A tryptophan sits in a loop beside several phenylalanines at the binding site of the target, a DUF192 domain-containing protein from Chloroflexota. The binder is a 63-residue minibinder. All structures and outcomes described here are computed predictions, not measurements.

Target sequence: MNSYVHTLPPLHLLIILPSVMERKQIIHVESSETLIPQARWCDGFASRLRGFTFRRQLRPDDGLVLVEKSDSKMSTSIHMFFVFFDLGVIWVNDAGEVVGTALAKPWRPSYAPPEPARYVIEGHPSILEKVKAGDHIRFAAPVAAG

Starting binder sequence: PPFPGNLTPEERKIVRAFFMLMAVLARRMIKRLKERGSPGDLKKAKEYEEALKSIEKIIRELQ

That tryptophan is target W107. In the starting model, binder helix 1 runs across target F45, L49, F54, F81, F82, F84 and W107, helix 2 rests on F81 and W107, and the N-terminal loop touches H79. Each design carries one binder edit to the baseline, meaning the best design so far.

E11V replaces a helix 1 glutamate that lies against target F45. In this variant, predicted recognition of the target is far poorer than for the starting design. No reliable pose emerges, so contacts cannot explain the loss, although β-branched valine is generally ill suited to a helix.

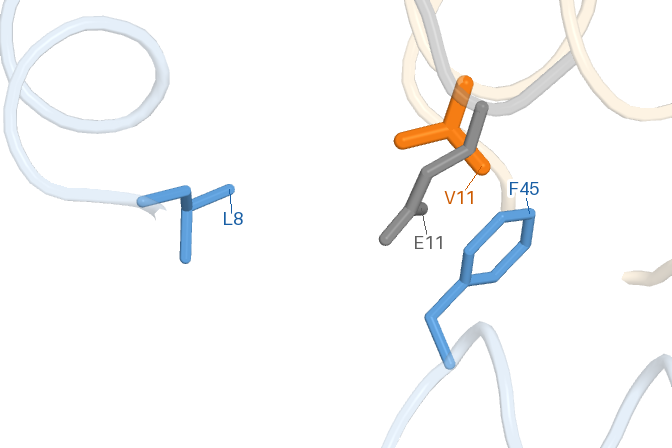
Binder edit E11V near target L8 and F45, with the old side chain gray, the new one orange and target residues blue. Only one of the repeated predictions is pictured each time, with dashes for its possible hydrogen bonds; only those that persist from model to model count as bonds in the text.

E11W puts a large aromatic ring in place of the same glutamate beside target F45. If tested, this design should come out far behind the baseline. Its placement is also uncertain. Two very different hydrophobic replacements fare badly, which suggests that the charge or polarity of glutamate matters here.

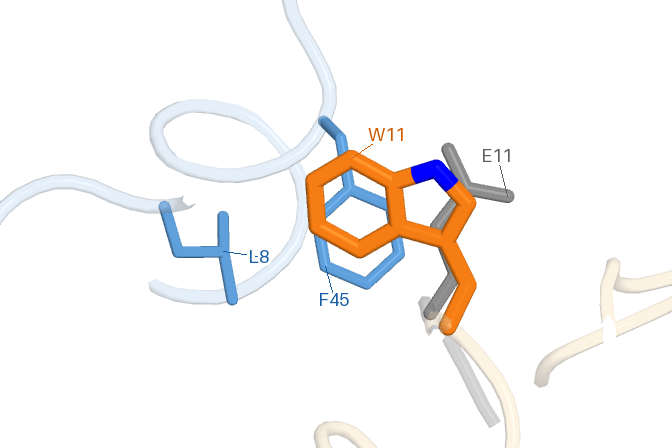
Binder edit E11W near target L8 and F45.

Y48R exchanges a helix 2 tyrosine that contacts target W107 for arginine. The edit is predicted to be strongly beneficial for binding, and it enters the baseline. Binder R48 still lies against W107. A flexible, positively charged side chain may suit the electron-rich indole through a cation–π interaction, which tyrosine cannot offer.

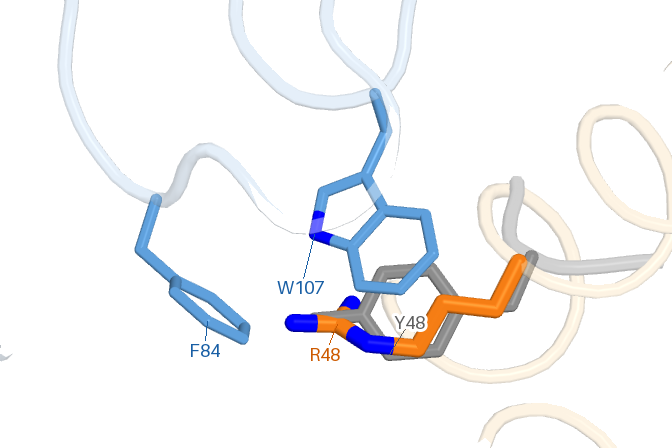
Binder edit Y48R with target F84 and W107.

R48F places phenylalanine where the binder arginine meets target W107. With this edit, the modelled complex seems much more loosely bound. F48 touches W107, while binder M29 loses target F84 and binder M22 gains target F81. As with tyrosine, an aromatic contact appears to be a poor substitute for the cation.

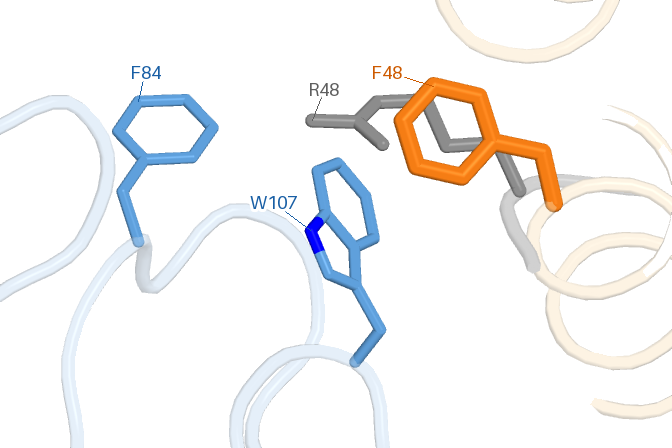
Binder edit R48F with target F84 and W107.

M29Y alters a helix 1 methionine nestled among target F82, F84 and W107. There is reason to expect that it makes binding weaker. Tyrosine keeps F84 and W107 but loses F82, perhaps because a rigid ring cannot follow this aromatic surface as methionine does.

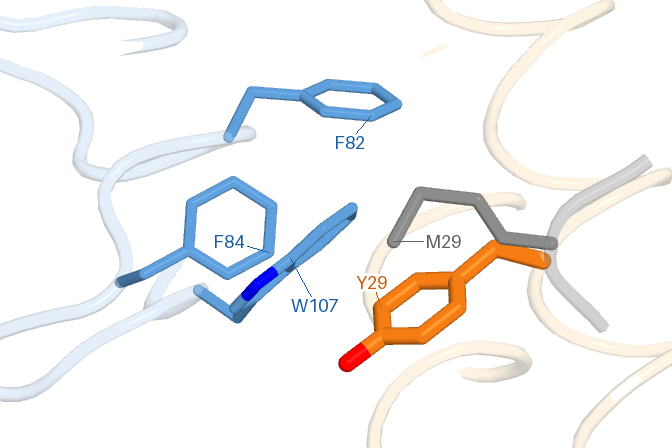
Binder edit M29Y among target F82, F84 and W107.

P1A changes the N-terminal proline, which in the baseline touches target T53 and H79 and shares a backbone hydrogen bond with H79. Predicted affinity is essentially unaltered, and proline is retained. Alanine keeps contact with H79 but loses T53 and the hydrogen bond, so those interactions seem to add little on balance.

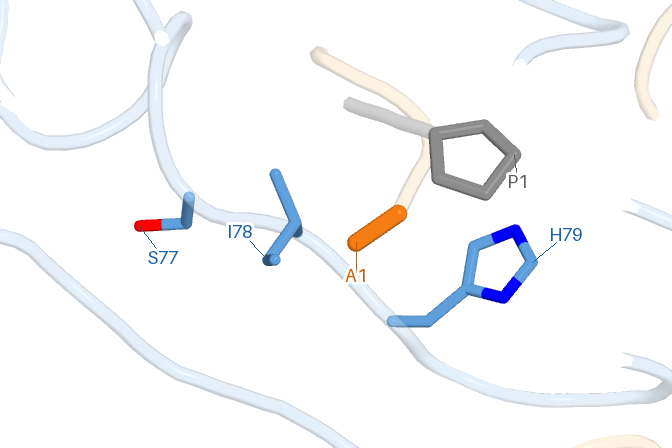
Binder edit P1A near target S77, I78 and H79, with the old binder laid onto the new pose.

R48W swaps the binder arginine facing target W107 for tryptophan. Recognition of the target is predicted to be far poorer in this variant. The model finds no dependable binding mode, so new contacts cannot be assigned. The result agrees with tyrosine and phenylalanine in suggesting that this position prefers arginine to an aromatic ring.

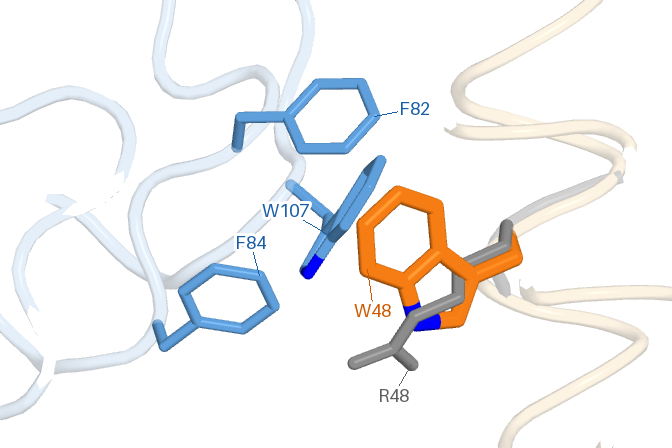
Binder edit R48W near target F82, F84 and W107, with the variant laid onto the earlier design's pose.

F3S shrinks a binder loop phenylalanine that contacts target S77, I78, H79 and S110 and forms a backbone hydrogen bond with S77. In a test, it should come out about level with the baseline, which keeps F3. Serine preserves only the contact and hydrogen bond with S77. The main chain may therefore matter more here than the ring.

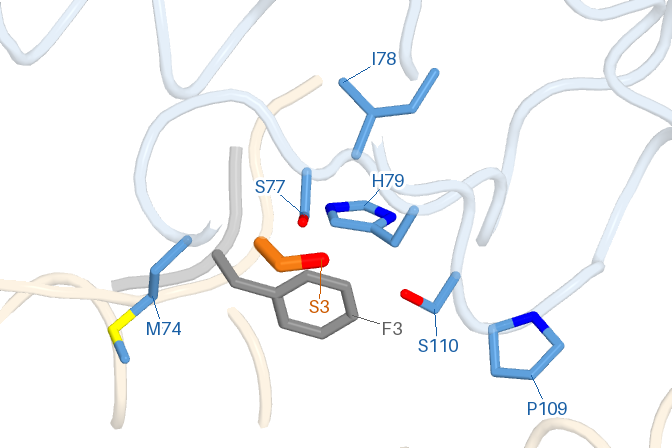
Binder edit F3S with target M74, S77, I78, H79, P109 and S110.

P2S replaces the neighbouring loop proline, which rests on target R48 and L66. The edit is likely, by prediction, to be beneficial for binding, and it is carried forward with Y48R. Serine gives up L66 but forms a backbone hydrogen bond with target R48, and binder P1 gains contact with target R50. Removing the proline ring frees an amide NH and relaxes the backbone, which plausibly lets the loop pair with the target's main chain.

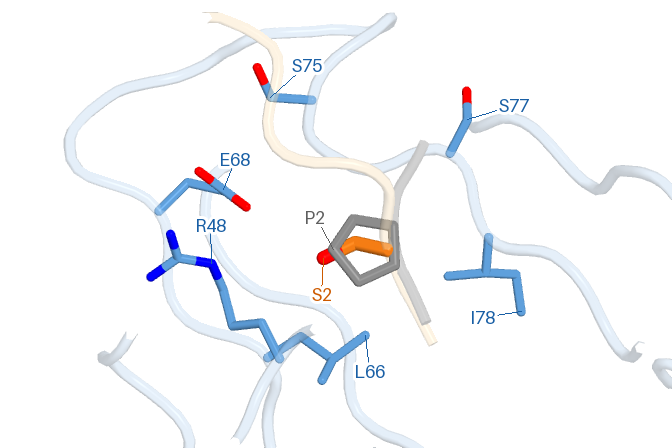
Binder edit P2S with target R48, L66, E68, S75, S77 and I78.

R48D reverses the charge of the binder residue lying against target W107. The computed complex seems much more loosely bound, and its geometry is too uncertain to interpret. A short, negative side chain could make no cation–π interaction, in keeping with the role proposed for arginine.

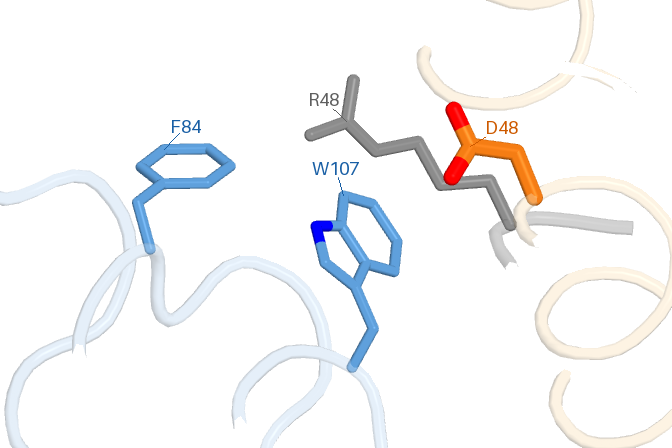
Binder edit R48D with target F84 and W107.

M29R brings arginine to the place where methionine meets target F82, F84 and W107. Binding can be expected to become much weaker. Arginine reaches the same partners, so the contacts alone do not explain the drop. One possibility is that enclosing a charge among these rings costs more in lost hydration than it returns.

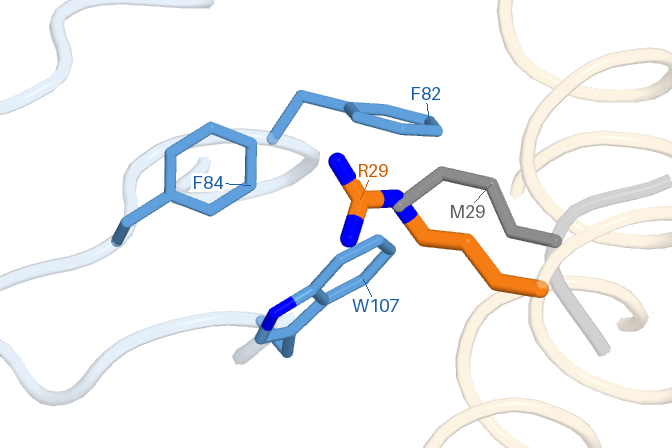
Binder edit M29R among target F82, F84 and W107.

A51R lengthens a helix 2 alanine that sits against target F81 and W107. Predicted affinity is severely compromised. Arginine keeps both partners and hydrogen bonds to the W107 backbone, but comes close to the like charge of target R108. Binder M29 and E47 lose target F84 and W107, respectively, while binder N6 gains a hydrogen bond to target S75 and binder M22 reaches F81. Repulsion and crowding probably outweigh these gains.

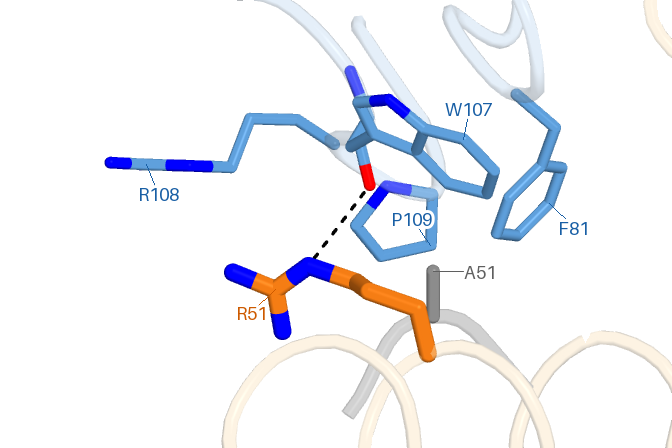
Binder edit A51R with target F81, W107, R108 and P109.

A26Y substitutes tyrosine for a helix 1 alanine in contact with target F82. This variant shows far poorer recognition of the target in the prediction. No trustworthy pose is obtained, and it can only be inferred that the ring is too large for the available space.

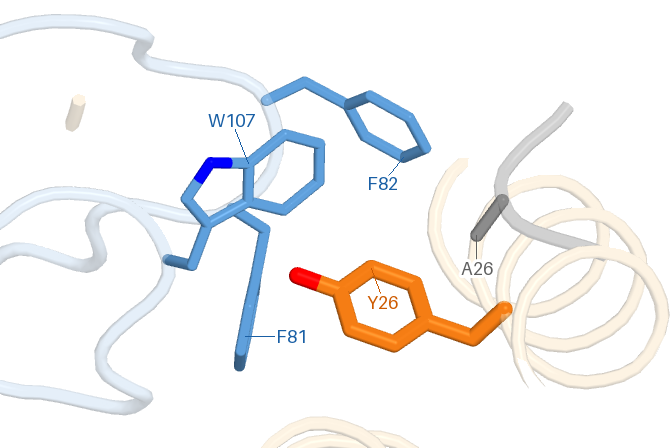
Binder edit A26Y with target F81, F82 and W107.

M29V shortens the side chain that spans target F82, F84 and W107. If tested, it should fall far behind the baseline. Valine makes no persistent contact with the target, and binder E47 loses W107. Together with the tyrosine and arginine designs, this suggests that the position needs reach, flexibility and nonpolar character at once.

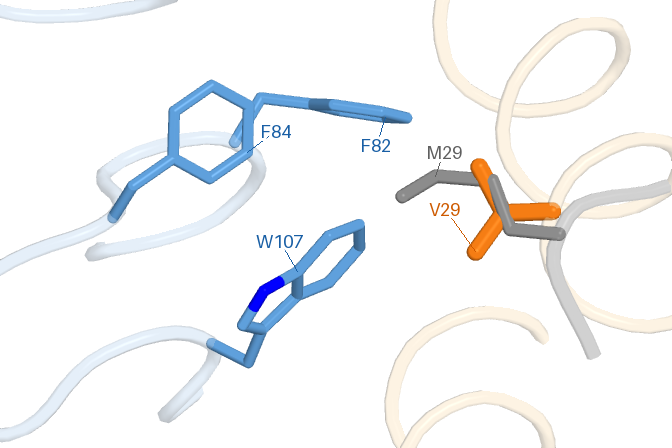
Binder edit M29V with target F82, F84 and W107.

A26V adds two methyl groups to the alanine facing target F82. Relative to the baseline, it is predicted to be detrimental to binding. Valine touches W107 as well as F82, and binder M22 gains target F81, but binder M29 loses target F84. Even modest bulk seems to disturb the neighbouring packing, though the penalty is smaller than for tyrosine.

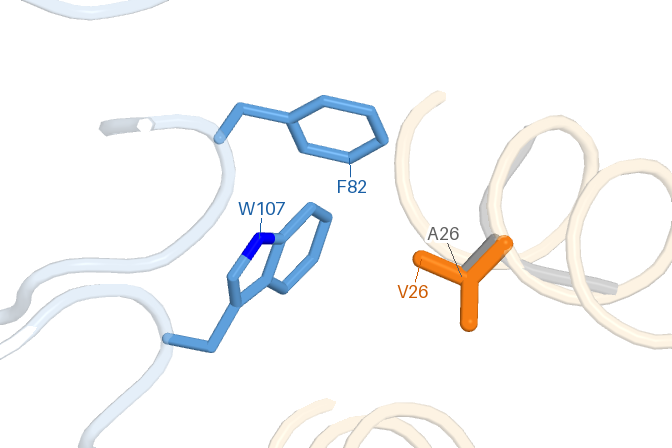
Binder edit A26V with target F82 and W107.

F18Y adds a hydroxyl to a helix 1 phenylalanine lying against target L11, L49 and F54. The modelled complex seems more tightly bound, and the edit joins the baseline. Tyrosine retains all these partners and adds a hydrogen bond to target T53. The gain probably comes from engaging a polar group at the edge of a hydrophobic patch without sacrificing ring packing.

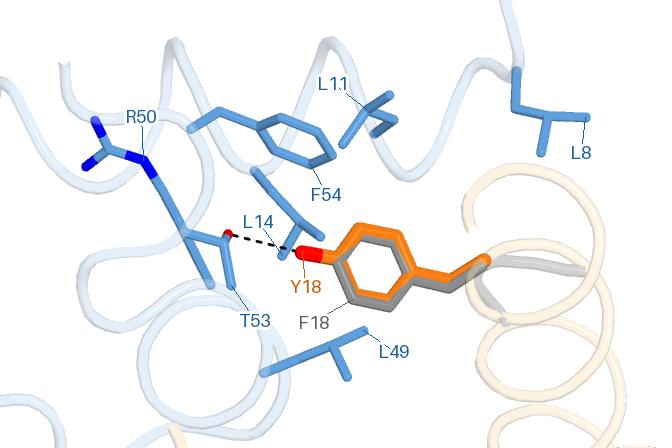
Binder edit F18Y with target L8, L11, L14, L49, R50, T53 and F54.

F3M replaces the loop phenylalanine, now touching target S77, I78 and S110, with methionine. There is reason to expect binding that is neither stronger nor weaker, and F3 stays. Methionine trades S110 for H79 and keeps the backbone hydrogen bond to S77. As with serine, the identity of the side chain appears secondary.

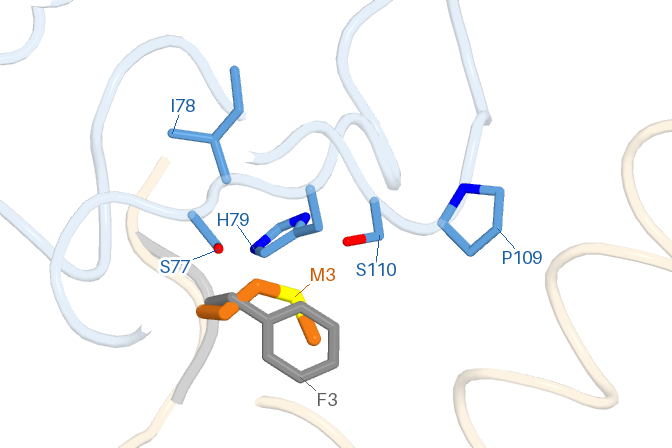
Binder edit F3M with target S77, I78, H79, P109 and S110.

The best design overall combines Y48R, P2S and F18Y. Its interface is modelled with confidence, and it is predicted to bind far better than the starting design.

Final binder sequence: PSFPGNLTPEERKIVRAYFMLMAVLARRMIKRLKERGSPGDLKKAKEREEALKSIEKIIRELQ

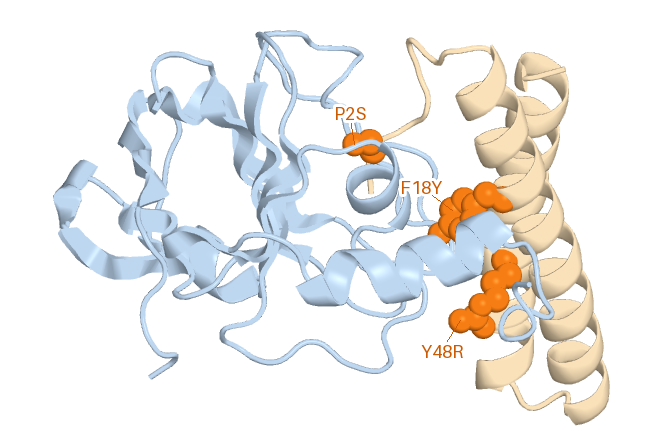
The whole final complex, with the target pale blue, the binder pale orange and the side chains changed by P2S, F18Y and Y48R as orange spheres.

The predictions favor a binder that covers this target's aromatic surface with closely fitted nonpolar side chains and adds polar interactions at specific points. Around target F81, F82, F84 and W107, they favor arginine at binder position 48, flexible methionine at 29 and small alanines at 26 and 51. Binder F19, M22, L25, I55 and I58 also line this surface, although no edit probes them. Elsewhere on helix 1, tyrosine at 18 combines hydrophobic packing with a hydrogen bond to target T53, and glutamate is preferred at 11, beside target F45. The N-terminal loop appears to act mainly through backbone hydrogen bonds to target R48 and S77, with serine preferred over proline at binder position 2 and some latitude at 1 and 3. On the binder, the predictions disfavor aromatic rings or aspartate at 48; short, rigid or charged side chains at 29; added bulk at 26; a long cation at 51, near target R108; and valine or tryptophan at 11.